# Reading an antibody interface with ribosomal protein uS8

Our starting design is an antibody Fv, a pair of heavy and light variable domains, with no reliably predicted way of sitting on its target, small ribosomal subunit protein uS8. All structures and outcomes here are computed rather than measured, and real binding may differ.

Target sequence: MFITDPISDMIVRIKNANQRKFKTVLIPYSNKKAKILEILLNEGYISSFVTKGEGKDKTLEVALKYKGNQSAIIDFKRISKPGLRVYAAANNLSSVLSGYGTVIISTSKGVMTEKQARKENVGGEVLAYIW

Starting design: VH: QVQLVQSGAEVKKPGASVKVSCKGSGYTFTDYYMHWVRQAPGQRLEWIGEIDSSDGLTKYNQKFKGRVTLTVDISASTAYMELSSLRSEDTAVYYCARREQRGGVIFEIWGQGTLVTVSS VL: DVVMTQSPLSLPVTPGEPASISCRSSQSLDLEFFPILVNWYLQKPGQSPQLLIYGVSIRDSGVPDRFSGSGSGTDFTLKISRVEAEDVGVYYCMQANALPRTFGQGTKVEIK

Folding the sequences together gives this model.
């Protein structure tokens, strides 16, 4: 199968693994996916992740996090897609969220949260929303 | 166990100021937002504002902007709400509230409330 | 500001019967790309509010399954499938999609 949206593929793998209550999930490596996972770890959505393998076989092994029977991830949505990109200034995103969840933004200064983008005074492409 | 413990009841005259404290325990204070909500007798709950405990960045309900100041003391794990130029309609129970976990399953943990009475 | 309007404001119920509380927003809360952030709280007499439902339909931990939430757009509903004596108090809806966060007037549920 040809994967046209690797970030959507990662989101689907994580959501499916959570639904089945798996301990871990494997995701094909990319730098952008690794940066997104760093955000998920720092924001408390996953327990850990590690990179395994080399070259084209490089993978990300993600340890999923649960509170009782409930996943730490309630929902994880792809926002900007191939064919319909979404961009925002940092200040617009904080007013919508009102403290719920995390918006993940690709900026000229890297992949970061909406809080960090606001601090850095940068906008960017809105990759995903997690809560 | 996560707890928010608020300062005691206050009686104030019109035109005075009040500062209500909210001490958090059982969690990493700087990982969460603190919200403030009030409830006048027989009235609906009313959101006052929020503060990011890590950097002090605030958002206010514009109804209160200019009269309300939210602050934190990180070393004391304590948030403060100061309301100035008090009026009789500011008589209410004032609550602090925060999310149970940052980025996870969302729980609203509430303080016990602080009655502020404004009377001439 | 987004106004949240609850109906009814008073709801006397017979134990064991269903109850339904409506909450209507003054504007659509359907935001492209973001979830609807409507919460339901119960304030029992003499207590702080407690969270029942968040994100329209997700029960908070420890909330009995007789409570359910639903809705979209401007219309949101809290249902109690079989009311129990411990369910008395004032129920509030709240929206967090727009600033300021705003609450409904409250619905007082009491045993008749």

The prefixes H: and L: mark the binder's heavy and light chains, and unprefixed residues belong to the target. Numbering runs sequentially along each chain. Each variant is made from, and compared with, the parent sequence, meaning the best design so far.

## The heavy- and light-chain loops

Problem: Might the variant with H:Tyr33Gln in CDR-H1 and H:Gly103Phe in CDR-H3 be expected to bind more poorly?

Solution: Yes, poorer binding is expected. One loop loses an aromatic ring, while the other gains one in place of a flexible glycine. Neither design settles into a reliable pose, so we cannot blame a particular contact or swap.

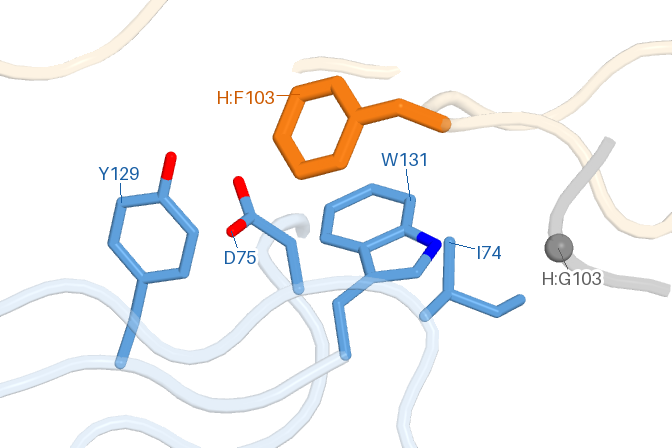
H:Gly103Phe near target Ile74, Asp75, Tyr129 and Trp131, with the old binder laid onto the new pose, the old side chain gray, the new one orange and target residues blue. Only one of the repeated predictions is pictured each time, with dashes for its possible hydrogen bonds; the description keeps to bonds found in a majority of the models.

Problem: What is your best estimate: does L:Arg101Ile, in CDR-L3, strengthen, weaken or preserve binding?

Solution: It weakens binding, by this prediction. A long, positive hydrogen-bond donor becomes a branched hydrocarbon. The charge or reach may matter, but the pose is too uncertain to identify a partner.

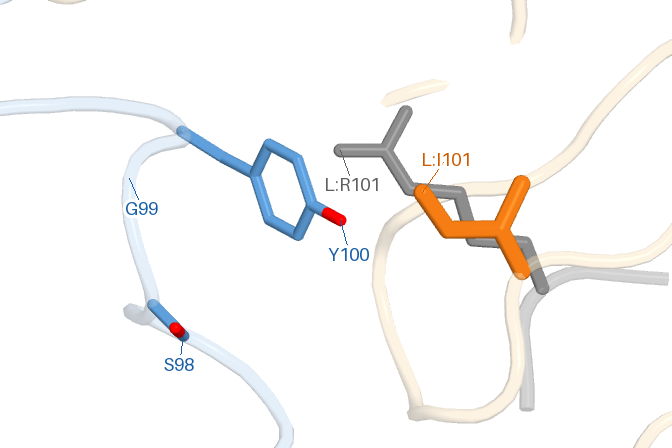
L:Arg101Ile beside target Ser98, Gly99 and Tyr100.

Problem: Would you label H:Asp52Tyr, in CDR-H2, a gain, a loss or neutral for binding?

Solution: A predicted loss. A small, negative side chain gives way to a large, neutral ring. Either the missing charge or the added bulk could be responsible, and there are no dependable contacts to decide between them.

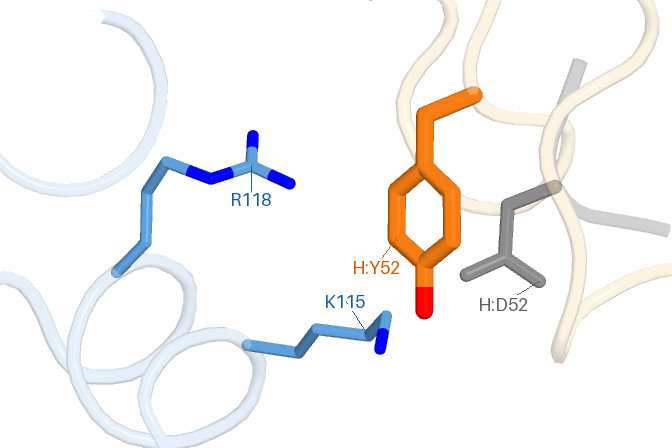
H:Asp52Tyr with target Lys115 and Arg118.

Problem: Should we expect poorer binding when L:Phe34Gly, in CDR-L1, accompanies L:Arg101Ile?

Solution: No, predicted binding is similar, and the parent sequence stays. Since the isoleucine swap alone is unfavorable, removing the phenyl ring appears to offset its cost. Less bulk may suit this loop, although the binder's placement remains unresolved.

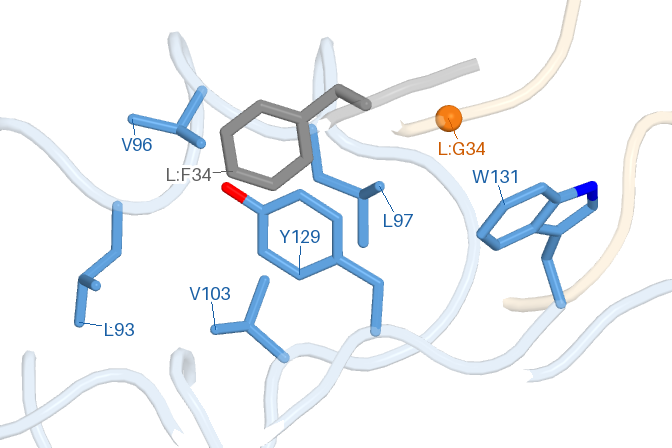
L:Phe34Gly among target Leu93, Val96, Leu97, Val103, Tyr129 and Trp131.

Problem: Does pairing H:Lys59Thr in CDR-H2 with L:Arg101Glu strengthen, weaken or preserve binding?

Solution: It weakens binding, by the computed estimate. One positive charge is removed and another reversed. An electrostatic penalty is plausible, but we can neither locate it nor separate the swaps.

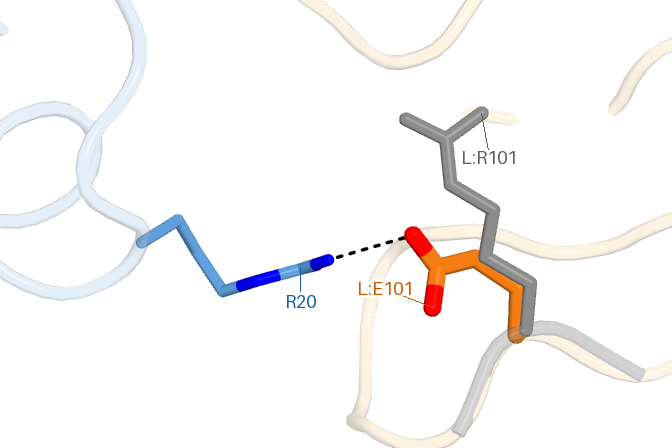
L:Arg101Glu near target Arg20, with the old binder laid onto the new pose.

Problem: Gain, loss or neutral: how would you label L:Leu99Ser with L:Arg101Ile, both in CDR-L3?

Solution: A loss is predicted. Trading hydrophobic leucine for small, polar serine fails to rescue the isoleucine swap. No trustworthy pose shows why.

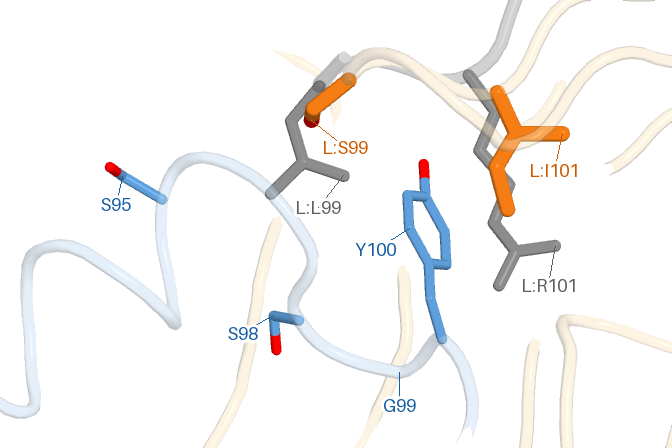
L:Leu99Ser and L:Arg101Ile with target Ser95, Ser98, Gly99 and Tyr100.

Problem: Might H:Gly103Val together with L:Phe34Trp give poorer binding?

Solution: Yes, that is the prediction. Valine restricts a flexible CDR-H3 backbone, and tryptophan enlarges a CDR-L1 ring. Both variants replacing H:Gly103 fare worse, hinting that glycine is useful there, but each carries another swap and lacks a reliable pose.

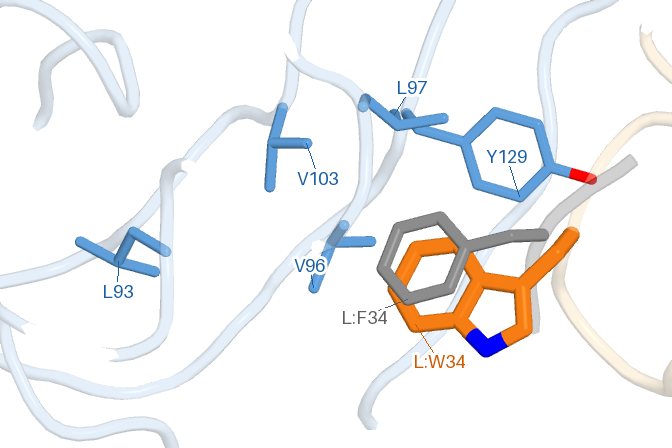
L:Phe34Trp among target Leu93, Val96, Leu97, Val103 and Tyr129.

Problem: Would you estimate that L:Arg101Phe strengthens, weakens or preserves binding?

Solution: It weakens modelled binding. An aromatic ring, like isoleucine, fails to stand in for arginine. Hydrophobic bulk therefore seems a poor substitute here, though no contacts confirm the reason.

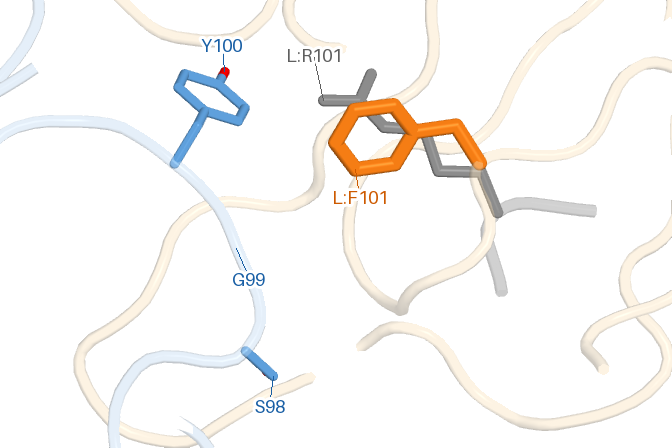
L:Arg101Phe beside target Ser98, Gly99 and Tyr100.

Problem: Is H:Arg102Ser, in CDR-H3, a gain, a loss or neutral?

Solution: A computed loss. Serine remains polar but gives up arginine's length and charge. With the pose still uncertain, either could matter. The starting design remains the parent sequence.

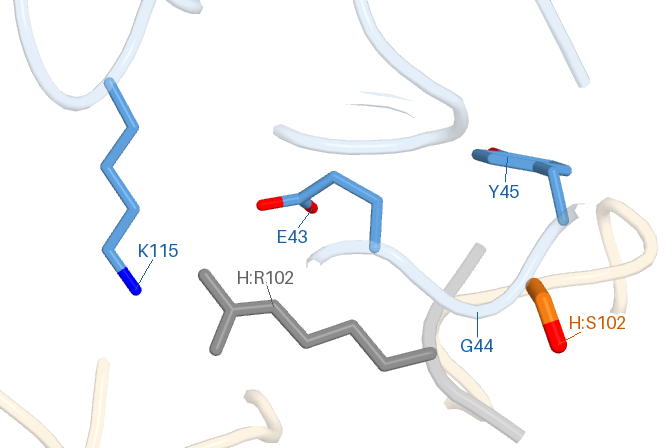
H:Arg102Ser with target Glu43, Gly44, Tyr45 and Lys115.

## Around target Tyr100 and Trp131

Problem: Might L:Asn97Ser, in CDR-L3, be expected to bind the target more poorly?

Solution: No, it is predicted to bind better, and it becomes the parent sequence. We now have a pose clear enough to read. Yet the smaller serine only grazes Tyr100, so direct contact does not explain the improvement. Perhaps shortening the side chain helps the loop settle.

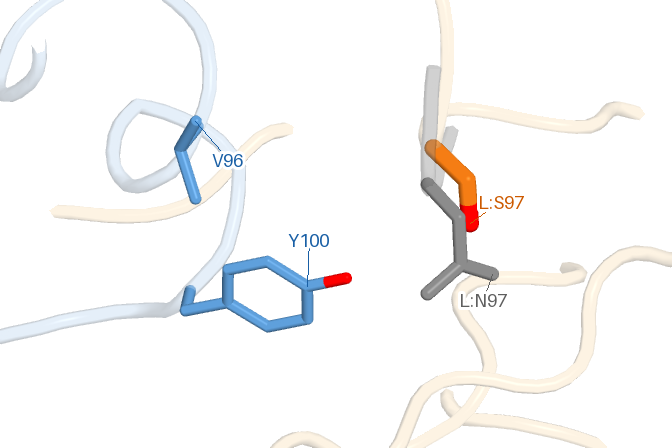
L:Asn97Ser near target Val96 and Tyr100.

Problem: By your estimate, does H:Gly104Leu, in CDR-H3, strengthen, weaken or preserve binding?

Solution: It weakens binding, by this prediction. The glycine only brushes Ser98, Gly99 and Gly101, whereas leucine rests against Tyr100 and Trp131. Hydrogen bonds appear from the backbone of H:Val105 to that of Gly99, and from the backbone of L:Pro35 to Tyr100, while L:Phe33 meets Leu84.

However, H:Ile106, L:Pro35 and L:Leu37 all lose their packing against Trp131. The leucine seems to displace a more favorable hydrophobic arrangement, so new contacts need not mean a better interface.

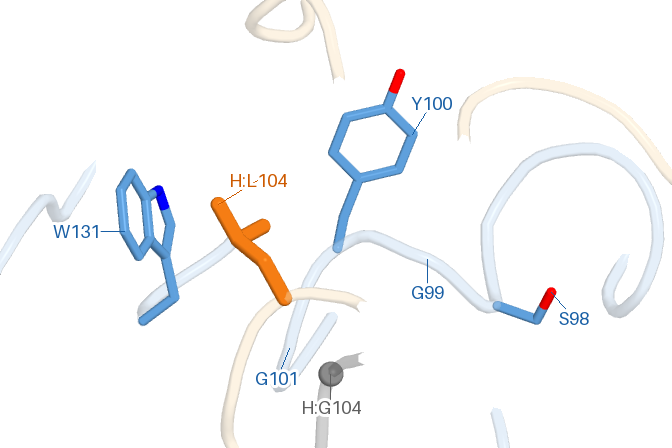
H:Gly104Leu with target Ser98, Gly99, Tyr100, Gly101 and Trp131.

Problem: Which label fits the framework swap L:Tyr54Arg: gain, loss or neutral?

Solution: Loss, as modelled. The tyrosine lies against Ile74 and Trp131, and with arginine the binder can no longer be placed reliably. A flexible, charged side chain probably suits this nonpolar patch less well than a ring.

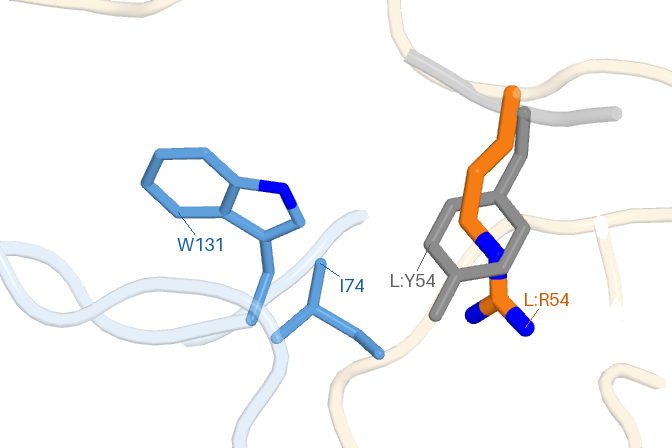
L:Tyr54Arg beside target Ile74 and Trp131.

## The surfaces facing CDR-H3 and CDR-L3

Problem: Would you expect the H:Arg102Lys variant to bind more poorly?

Solution: No, binding is expected to be similar, and the swap is not kept. Arginine hydrogen-bonds to the backbone of Asn42, lies against Asn42 and Glu43, and forms a salt bridge with Glu43. Lysine retains the hydrogen bond and the Glu43 packing without the bridge, while the backbone of H:Asp31 gains a hydrogen bond to Lys115. Given the earlier serine result, a long, positive side chain may matter more than that particular bridge.

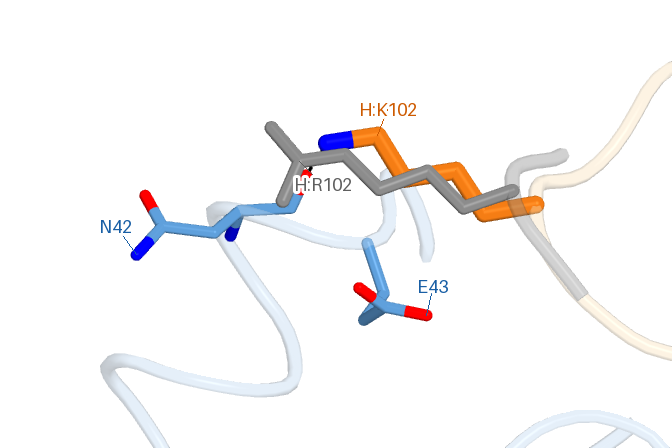
H:Arg102Lys with target Asn42 and Glu43.

Problem: What is your estimate for L:Ala96Arg, in CDR-L3: is binding strengthened, weakened or preserved?

Solution: Greatly strengthened, by this prediction, and the variant becomes the parent sequence. Alanine has no consistent contact with the target. Arginine reaches far enough to hydrogen-bond to the backbone of Leu97 and lie against Tyr100, a natural fit for a flat group rich in hydrogen-bond donors.

The pose also shifts. H:Tyr33 settles against Ser98 and Gly99, and H:Asp55 trades packing against Lys119 for a salt bridge with Arg118. H:Arg102 loses its bridge to Glu43, and H:Ile106 leaves Trp131. The benefit may come from this repositioning as well as from the arginine's own contacts.

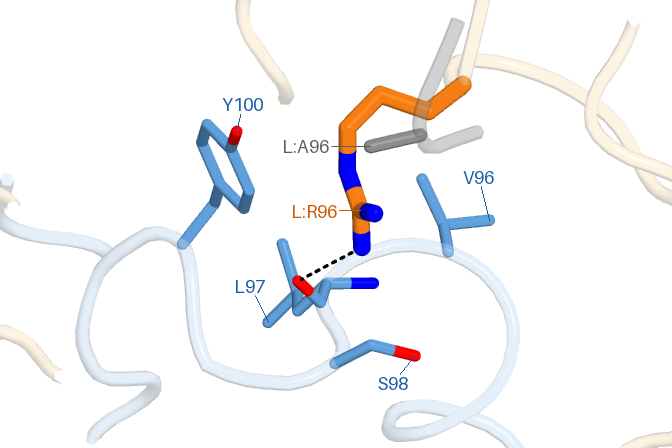
L:Ala96Arg with target Val96, Leu97, Ser98 and Tyr100.

Problem: How would you label H:Val105Trp in CDR-H3 combined with L:Phe34Ala in CDR-L1: gain, loss or neutral?

Solution: A predicted gain, and both swaps enter the parent sequence. Valine hardly reaches Lys67. Tryptophan spreads across Lys65, Tyr66, Lys67, Gln70, Ser71 and Ala72 and hydrogen-bonds to the backbone of Ser71. Its broad ring, which carries a donor, seems suited to this partly polar loop.

Meanwhile, L:Phe34 gives up packing against Ile79, Leu97, Val103 and Tyr129, leaving an alanine that just skims Val96, Leu97 and Trp131. L:Pro35 gains packing against Tyr100 as H:Arg99 loses it, and H:Leu57 and H:Lys59 no longer rest on Arg118 and Ser95, respectively. It is tempting to credit the tryptophan, but neither swap is tried alone, and removing the L:Phe34 ring also appears helpful in the earlier glycine variant.

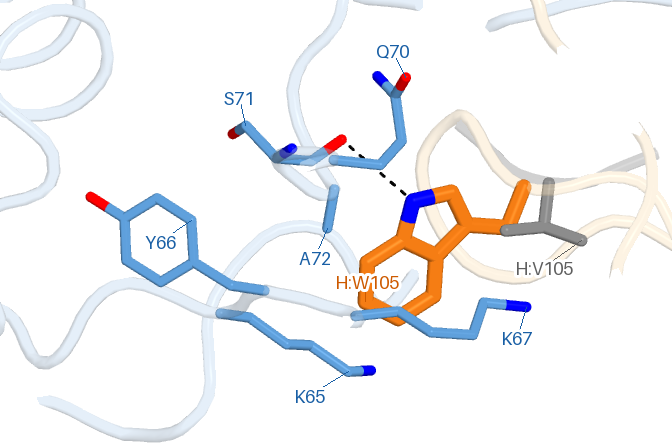
H:Val105Trp with target Lys65, Tyr66, Lys67, Gln70, Ser71 and Ala72.

Problem: Might L:Ser97Gln be expected to give poorer binding?

Solution: No, computed binding is about the same, and serine stays. Both residues hydrogen-bond to Ser98 through their own backbone, which may be why the longer side chain is tolerated in this pose. Elsewhere, H:Tyr33 gains a hydrogen bond to Lys115 without evident benefit.

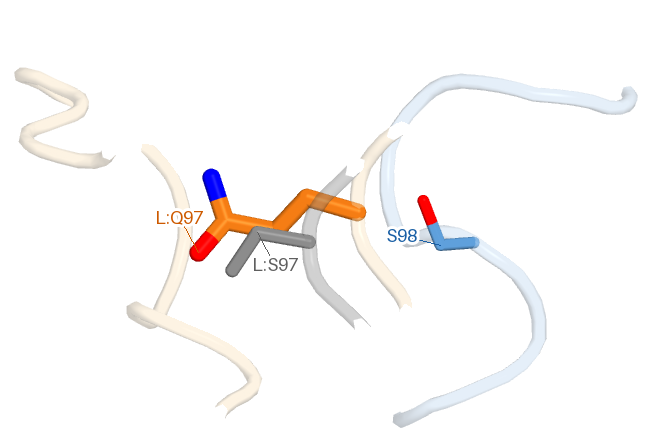
L:Ser97Gln beside target Ser98.

## The whole interface

The best design carries L:Asn97Ser, L:Ala96Arg, H:Val105Trp and L:Phe34Ala. It is predicted to bind far better than the starting design, and its interface is modelled with confidence.

Final design: VH: QVQLVQSGAEVKKPGASVKVSCKGSGYTFTDYYMHWVRQAPGQRLEWIGEIDSSDGLTKYNQKFKGRVTLTVDISASTAYMELSSLRSEDTAVYYCARREQRGGWIFEIWGQGTLVTVSS VL: DVVMTQSPLSLPVTPGEPASISCRSSQSLDLEFAPILVNWYLQKPGQSPQLLIYGVSIRDSGVPDRFSGSGSGTDFTLKISRVEAEDVGVYYCMQRSALPRTFGQGTKVEIK

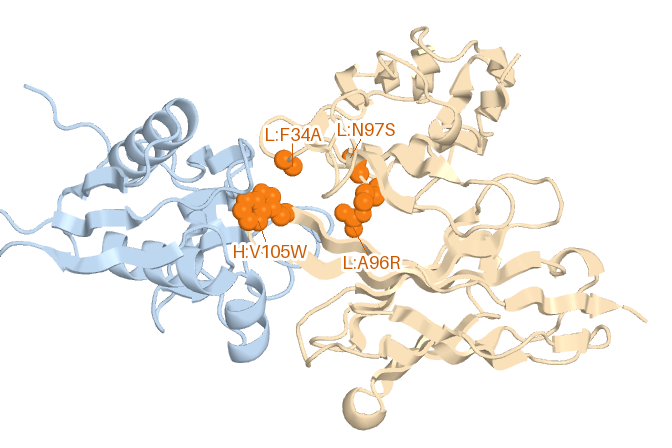
The final complex, with the target pale blue, the binder pale orange and side chains that differ from the start as orange spheres.

What, then, does uS8 want from a binder? The predictions favor surrounding Tyr100 while hydrogen-bonding to the backbone beside it. H:Gln101, H:Ile106, L:Pro35 and L:Leu37 lie against that tyrosine, and H:Tyr33 covers Gly99. Long polar side chains reach the target's backbone: L:Arg96 now at Ser98, H:Arg99 at Gly99 and H:Gln101 at Gly101. L:Ser97 holds Ser98 through its own backbone.

Around this center, they favor a large aromatic, H:Trp105, against the stretch from Lys65 to Ala72, in combination with small L:Ala34. Acidic H:Asp52 and H:Asp55 pair with Lys115 and Arg118, respectively. Nonpolar side chains cover the target's strands, with L:Phe33 on Ile79 and Tyr129, L:Pro35 on Trp131 and L:Ile58 on Ile74. H:Gly103 and H:Gly104 bond backbone to backbone with Glu43 and Ala72, a close approach that glycine probably eases.

The predictions discourage bulk at H:Gly104 and, less certainly, at H:Gly103. They also argue against tyrosine at H:Asp52, arginine at L:Tyr54, serine at H:Arg102 and hydrophobic replacements for L:Arg101, although no contact explains that arginine's value.